Designing a minibinder against a DUF995 domain-containing protein

How can a small protein grip a surface that offers little hydrophobic material? This site, on a DUF995 domain-containing protein from an Alphaproteobacteria bacterium, consists mostly of strands rich in glycine, threonine and charged residues. A binder must repay the cost of stripping water from these polar groups.

Target sequence: MRLDIGGMTLALALCTAAPGASAQGVLKLAQAASPSESATAQRLVGVAAWNTLVGNSLTGKEDGETLVEYYAPDGTAKSMLGNEISTGKWALVGETICFQYSDQNEMECYKLEVMGNTVTFTDQKGTGTRYEILKGNPKGL

Starting binder, 91 residues: SSREFLEALRRFAEKHPGRGPQYDASRGYWEVEFPEGSLELPYNRREDALRKLSEEEFEEIKRRIERFAEVNPAARELAEVLERLYREAKA

Here is the predicted structure of the unmutated complex.
């Protein structure tokens, strides 16, 4: 996943659906939702989450333009922002997914979470970005 | 600039328990979660989300941020940065 260096960077969202971990201080916590919702949507993290993205794409808005990224099984990542296409590489490092779009840059690594059809990338500063998952390679990247 | 906004937002978020700021790319806004709910701020680097706000809408966002100023001094800084960006977007 490659975002414009001068723009917003990917990062993770905290999903409040984590079981048992009370979302302390959430308004209306009240409660309510957690114990009776034991059959929650599947939540995947790390490598398991990334495996659901390989061969698929994500989409969202970046600076008012549509972003689509495709992640090929061979370690290639292609990013389309508006009409501009960039090609980079992805690699797993432990439980993080790392990207590099220029040989001159270090890889940027993120923690990953998938919940339903939403993927969230979290950078090392704890900033999250949420995207929608698209099946396959709809932009032919 | 979006760097100024994000830095101010991170400082604001550090004073609340929970995760750092979250950007929802599907809906186009930033979110900070805290015990009583969340603060949602419509910002992107092109500043077109700010430009679309009426003065009334912007003042309501500013009031929401400033409600935290009693316990979070970073709230004033965030409101000041966002107001400057709003004025620049409207210019």
């Amino acid at each position: 996943m490659r975002l414009d260096i001068g723009g917003m960077t990917l990062a993770l969202a905290l999903c409040t659906a984590a079981p048992g971990a009370s979302a302390q201080g959430v308004l209306k916590l009240a409660q309510a939702a957690s114990p009776s919702e034991s059959a929650t949507a599947q939540r995947l993290v790390g490598v398991a989450a990334w495996n659901t993205l390989v061969g698929n794409s994500l989409t969202g808005k970046e600076d008012g333009e549509t972003l689509v990224e495709y992640y090929a099984p061979d370690g290639t990542a292609k990013s389309m922002l508006g009409n501009e296409i960039s090609t980079g590489k992805w690699a797993l490092v432990g439980e993080t997914i790392c990207f590099q779009y220029s040989d001159q840059n270090e890889m940027e690594c993120y923690k990953l979470e998938v919940m339903g059809n939403t993927v969230t990338f979290t950078d090392q500063k704890g900033t999250g970005t949420r995207y929608e998952i698209l099946k396959g390679n709809p932009k032919g990247l | 600039s979006s760097r100024e906004f994000l830095e101010a937002l991170r400082r604001f978020a550090e004073k609340h328990p929970g995760r750092g700021p979250q950007y929802d790319a599907s809906r186009g806004y930033w979110e900070v979660e805290f015990p009583e709910g969340s603060l949602e701020l419509p910002y992107n680097r092109r500043e077109d989300a700010l430009r679309k706000l009426s003065e009334e809408e912007f003042e309501e966002i500013k009031r929401r941020i400033e409600r935290f100023a009693e316990v979070n001094p970073a709230a004033r800084e965030l409101a000041e940065v966002l107001e400057r960006l709003y004025r620049e977007a409207k210019a």

All structures and binding effects described here are inferred by computation; none has been observed. Each variant is built on and compared with the reference, the best design so far. Residues belong to the binder unless labelled as the target's.

1. R19L replaces a loop arginine that lies near another positive charge, target R130. The predicted effect is strongly negative, and the variant has no reliable placement on the target. Removing a repulsion might be expected to help, so the contacts do not explain this result.

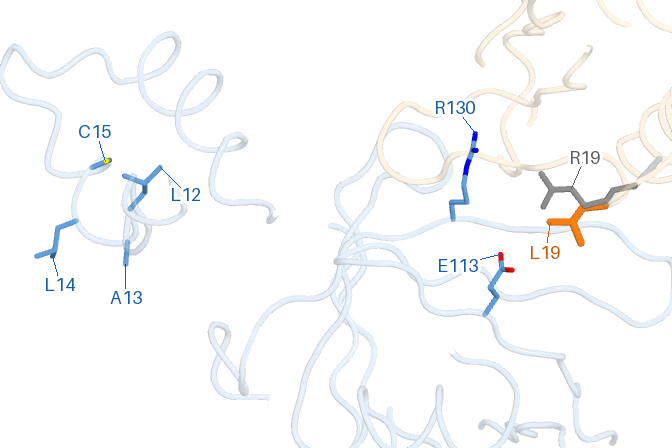
R19L near target L12 to C15, E113 and R130, with the old side chain gray, the new one orange and target residues blue. Dashes in these pictures mark polar contacts in a single prediction; only those that persist from model to model count as bonds in the text.

2. G37V in the third strand comes with D48T in the second helix; neither original residue keeps contact with the target. The modelled interface deteriorates sharply, leaving no dependable pose. Valine may strain a fold that needs glycine here, but the changes cannot be judged separately.

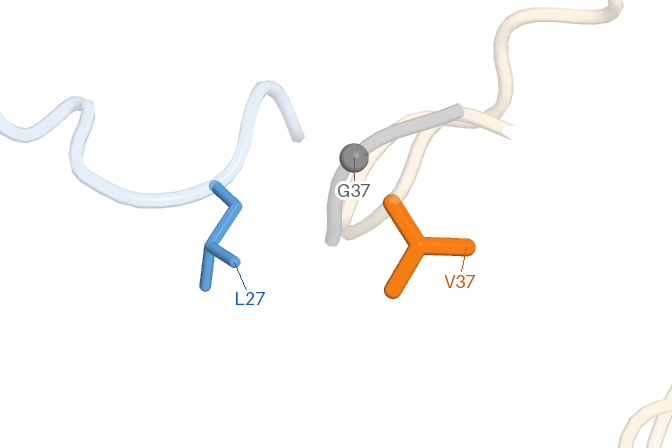
G37V with target L27.

3. D24P changes a first-strand aspartate that forms a salt bridge with target R130. By the model, this variant is far less likely to bind, and its position is uncertain. Proline removes both the charge and the backbone NH, and probably distorts a strand that hydrogen-bonds to the target.

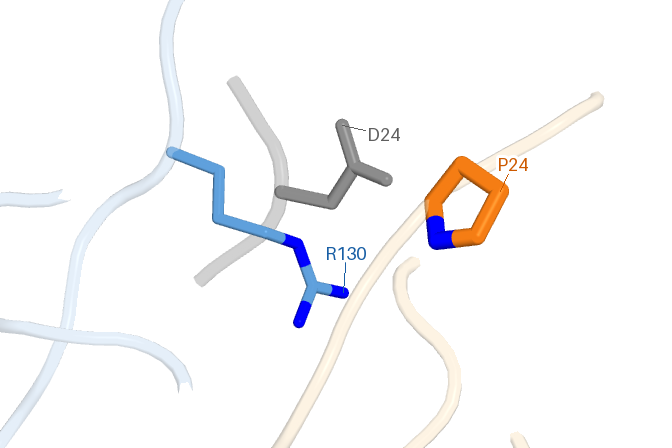
D24P with target R130.

4. G20I puts a branched side chain on a loop glycine that grazes target G126. The predicted effect is large and negative, with no convincing complex. The loop may need glycine's flexibility, or may lack room for isoleucine.

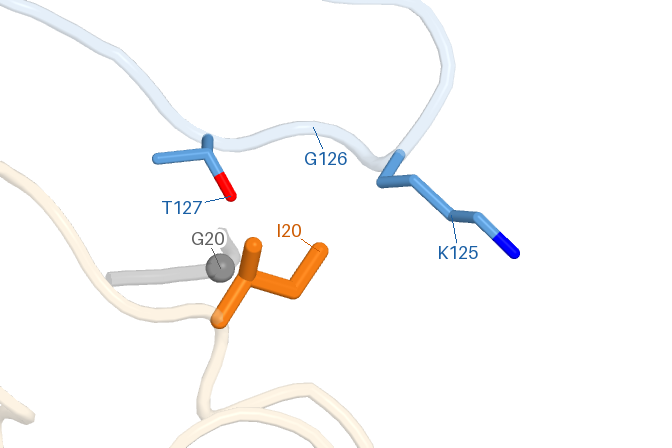
G20I beside target K125, G126 and T127.

5. A25E and R46Q alter two loops. A25 rests against target G60 and Y131, and its backbone hydrogen-bonds to those of target K61 and R130. R46 lies against target D63, hydrogen-bonds to its backbone and forms a salt bridge with target E65. The modelled interface deteriorates badly, and no clear pose emerges. Crowding a charge into position 25 or losing the salt bridge could be responsible.

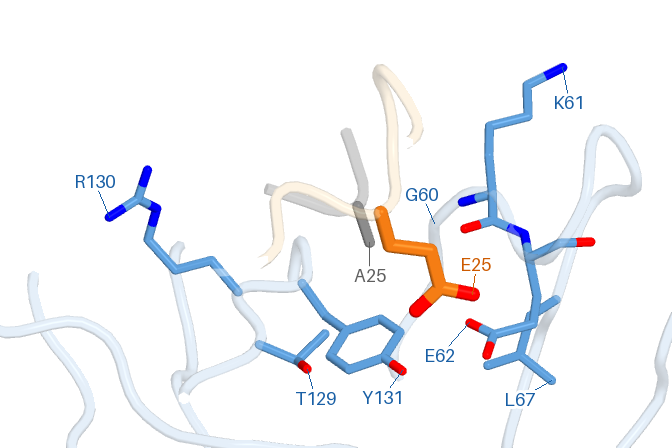
A25E among target G60, K61, E62, R130 and Y131.

6. F34L in the second strand and D48P in the second helix replace residues with no lasting target contact. The predicted effect is neutral, and the reference stays. The binder shifts, but neither new residue engages the target, which may explain the tolerance.

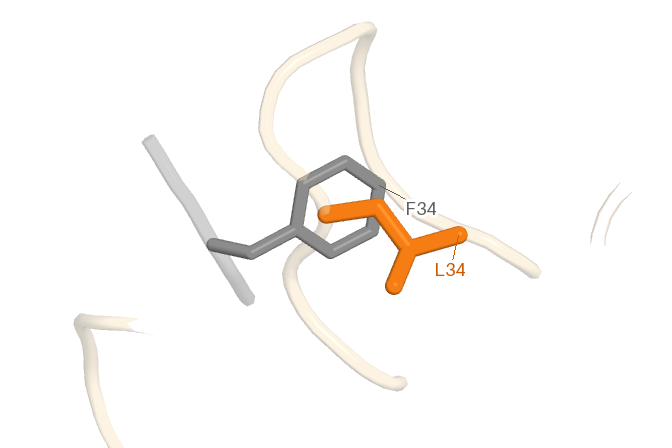
F34L, with no target residue near enough to draw.

7. A25I enlarges the alanine that sits against target G60 and Y131. The variant is much less likely to bind, by the model, and finds no trustworthy pose. This change stands alone, so it suggests that a bulky hydrocarbon here obstructs the close backbone approach to target K61 and R130.

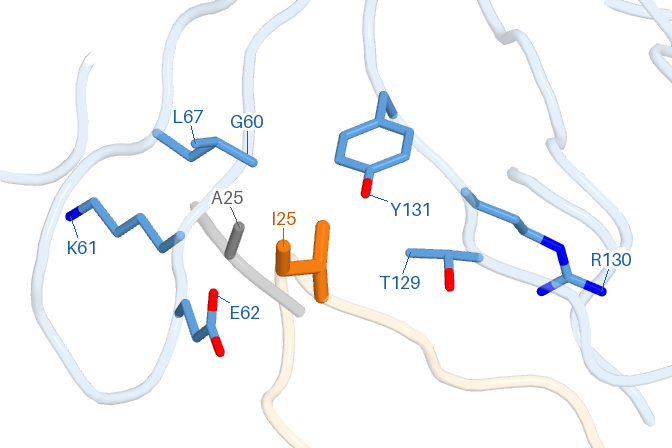
A25I among target G60, K61, R130 and Y131.

8. A25T changes the same alanine, while R45K replaces a loop arginine that packs and hydrogen-bonds with target G6 and D63 and forms a salt bridge with the latter. The modelled interface improves, and this variant becomes the reference. In a shifted pose, T25 keeps alanine's contacts and adds a hydrogen bond to the backbone of target R130, while K45 only brushes target G7. Threonine is smaller than isoleucine and has a hydroxyl suited to exposed backbone, a plausible advantage, although the lysine may also contribute.

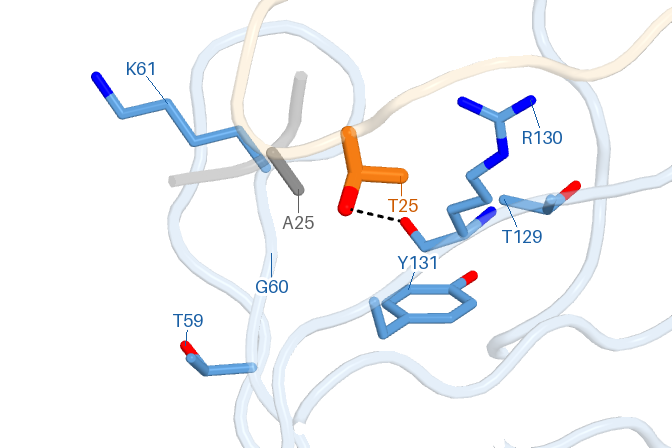
A25T among target T59, G60, K61, R130 and Y131.

9. E31R reverses the charge of a second-strand glutamate that forms a salt bridge with target R130. The modelled interface is about as good as before, and the change is not kept. R31 makes no steady contact. As the binder moves, E47 gains contacts with target D63 and G64, while R46 loses its hydrogen bond to the backbone of target D63. The salt bridge seems dispensable, perhaps because the new contacts compensate.

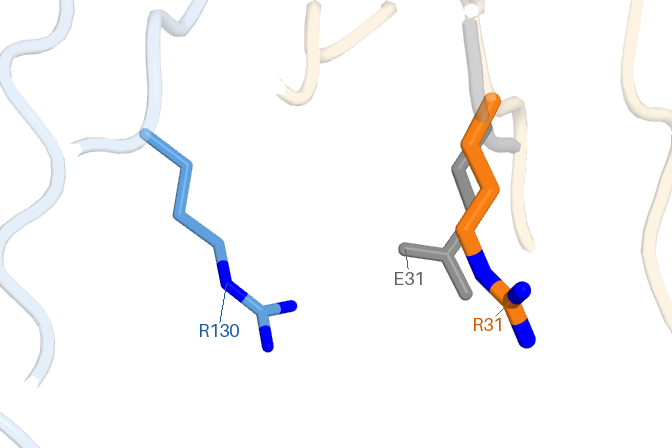
E31R with target R130.

10. L6T changes a first-helix leucine at the fringe of target T127. By the model, binding is about equally likely, so the reference stands. T6 has no persistent contact, and a shift again costs R46 its hydrogen bond to target D63. The leucine's light touch probably contributes little.

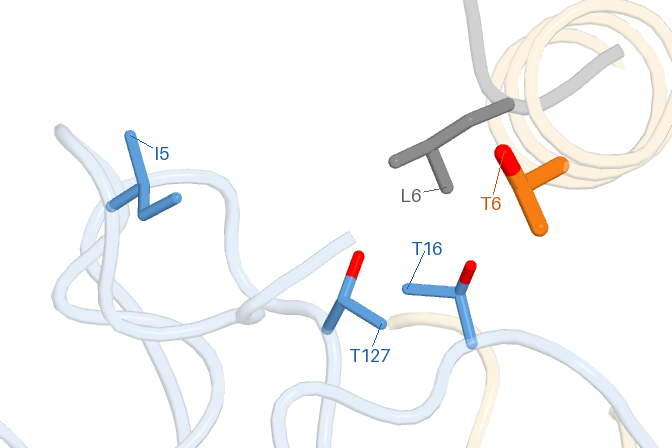
L6T with target I5, T16 and T127.

11. P42S replaces a loop proline that has no regular contact with the target. The predicted effect is severely negative, and the binder cannot be placed with confidence. Contacts offer no explanation; proline's rigid ring may shape the loop leading to K45 and R46.

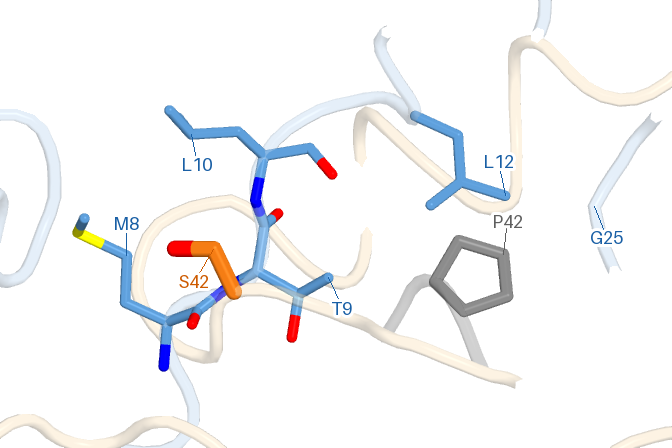
P42S with target M8, T9, L10, L12 and G25.

12. R27L swaps a loop arginine, also without steady target contact, for leucine. The modelled interface neither improves nor deteriorates appreciably, and R27 stays. The pose moves, but L27 finds no partner, suggesting that this side chain matters little to the interface.

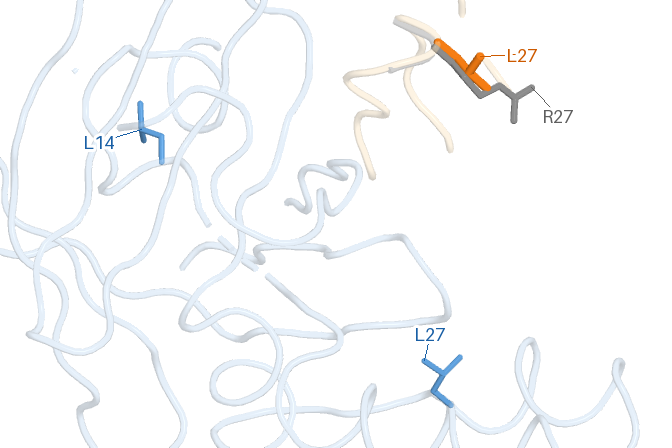
R27L with target L14 and L27.

13. T25Y comes with Y43L. T25 packs against target G60 and Y131 and hydrogen-bonds to target K61 and R130; the loop residue Y43 has no stable contact. The model makes this variant far less likely to bind and gives it no firm pose. An oversized ring at position 25 would fit the isoleucine result, though Y43L may share the blame.

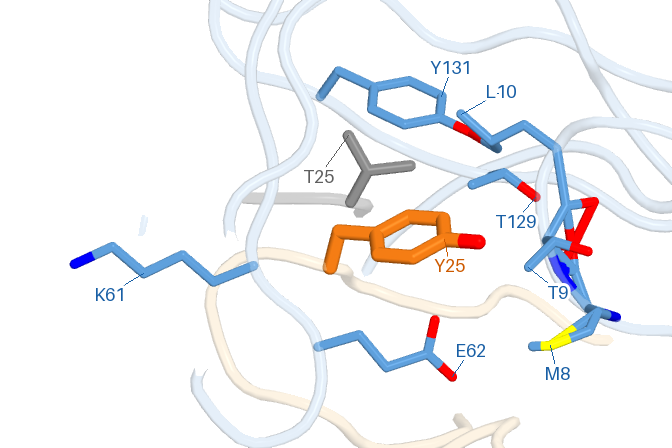
T25Y with target K61, E62, T129 and Y131.

14. N44P changes a loop asparagine that does not consistently reach the target. The predicted effect is positive, and the variant becomes the reference. P44 itself only skims target D63, but in the new pose K45 packs against target E62 and A49 against target D63, while R46 loses its hydrogen bond to that aspartate's backbone. Proline probably acts indirectly, holding its neighbours toward the target's acidic patch.

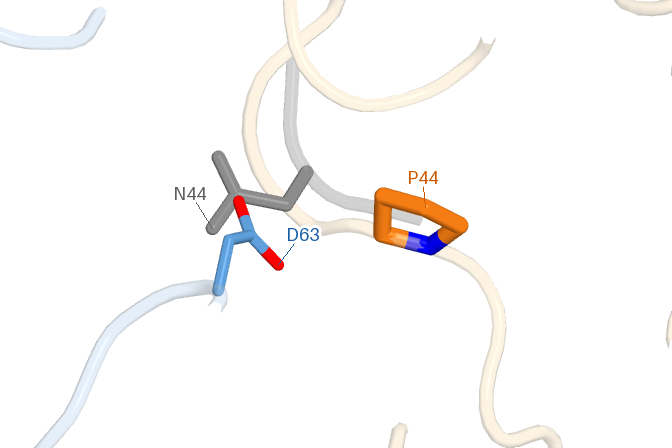
N44P beside target D63.

15. R19L is paired with R46Y. R19 lies near target R130, while R46 hydrogen-bonds to target E62 and D63 and packs on the latter. The modelled interface deteriorates greatly, with no credible pose. R19L did as much alone in an earlier background, so little can be concluded about the tyrosine.

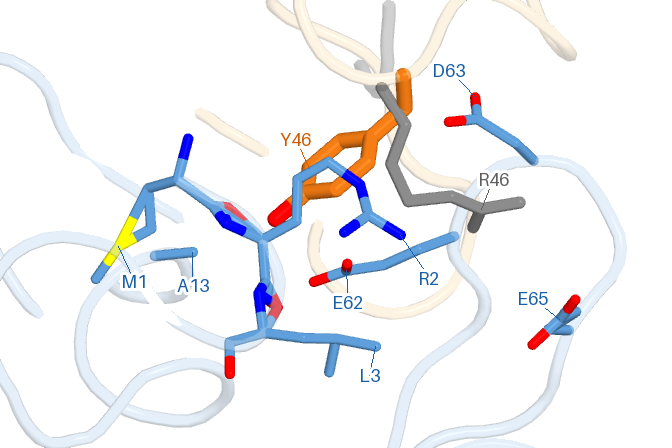
R46Y with target E62, D63 and E65.

16. R10Q and T25P alter both ends of the contact with one target stretch. R10, in the first helix, forms a salt bridge with target D123, packs against target K125 despite their like charges, and hydrogen-bonds to target T127. T25 hydrogen-bonds to the backbones of target K61 and R130. The predicted effect is heavily negative, and the placement is unreliable. Glutamine lacks the charge and proline lacks a backbone NH; either loss might suffice.

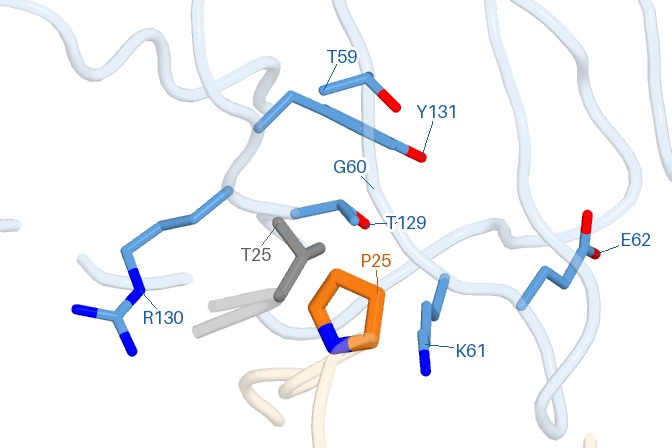
T25P among target G60, K61, R130 and Y131.

17. P44D replaces the proline that lightly contacts target D63. By the model, the variant is less likely to bind. D44 grazes target G6 as the binder shifts. K45 leaves target E62 for a salt bridge with target D4, and Y23 loses its packing on target T129. W30 gains contact with target I5 and E33 a salt bridge with target R130, evidently without making up the loss. A looser loop, or a negative charge near the acidic patch, could explain the move.

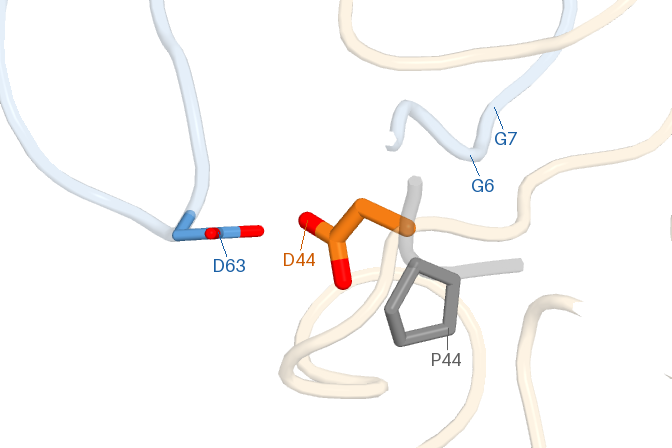
P44D with target G6, G7 and D63.

18. P21F changes a loop proline whose backbone hydrogen-bonds to that of target G128. The modelled interface deteriorates markedly. F21 keeps that bond and packs on target T127, but the pose shifts: R10 loses its hold on target D123 and K125, and R19 approaches the like-charged target R43. The added packing seems to come at the cost of a more valuable arrangement.

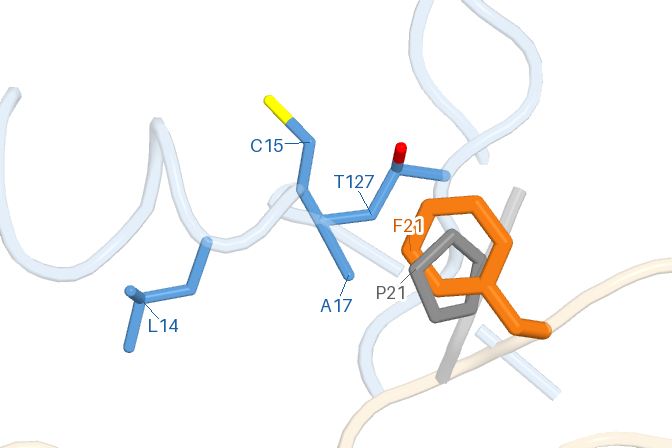
P21F with target L14, C15, A17 and T127.

The best design overall is variant 14, carrying A25T, N44P and R45K. Its interface is modelled with confidence, and it is predicted to be far more likely to bind than the starting design.

Final sequence: SSREFLEALRRFAEKHPGRGPQYDTSRGYWEVEFPEGSLELPYPKREDALRKLSEEEFEEIKRRIERFAEVNPAARELAEVLERLYREAKA

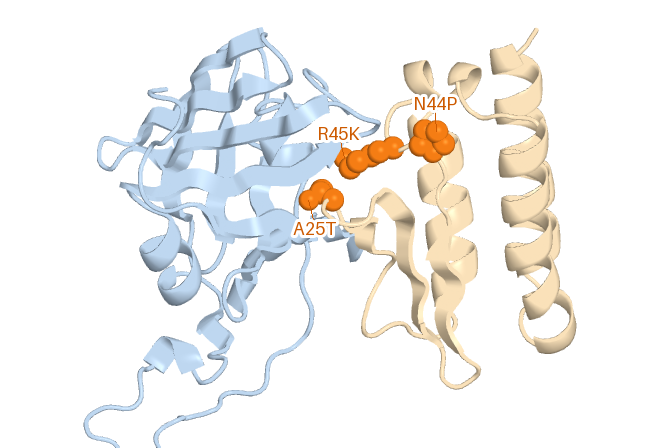
The final complex, with the target pale blue, the binder pale orange and the side chains that differ from the start as orange spheres.

The predictions favor a binder that meets this target backbone to backbone. P21, Y23 and T25 hydrogen-bond along target G128 and R130, with T25 also reaching target K61, while Q22, Y23 and W30 pack over target T127 to T129. Position 25 appears to need a small side chain, alanine or threonine, the latter present in the best design. D24 supplies a negative partner for target R130, whereas the one from E31 appears optional.

On either side, the favored design offers positive side chains to the target's acids: R10 meets target D123, and K45 and R46 meet target E62 and D63, with A49 packing alongside. The individual worth of these residues was not isolated. The predictions also favor keeping R19, G20 and the prolines at 21, 42 and 44, in most cases probably for loop shape. They disfavor bulk at 20, 21 and 25, proline at 24 and aspartate at 44. Even a residue that makes no contact with the target may be holding the interface in place.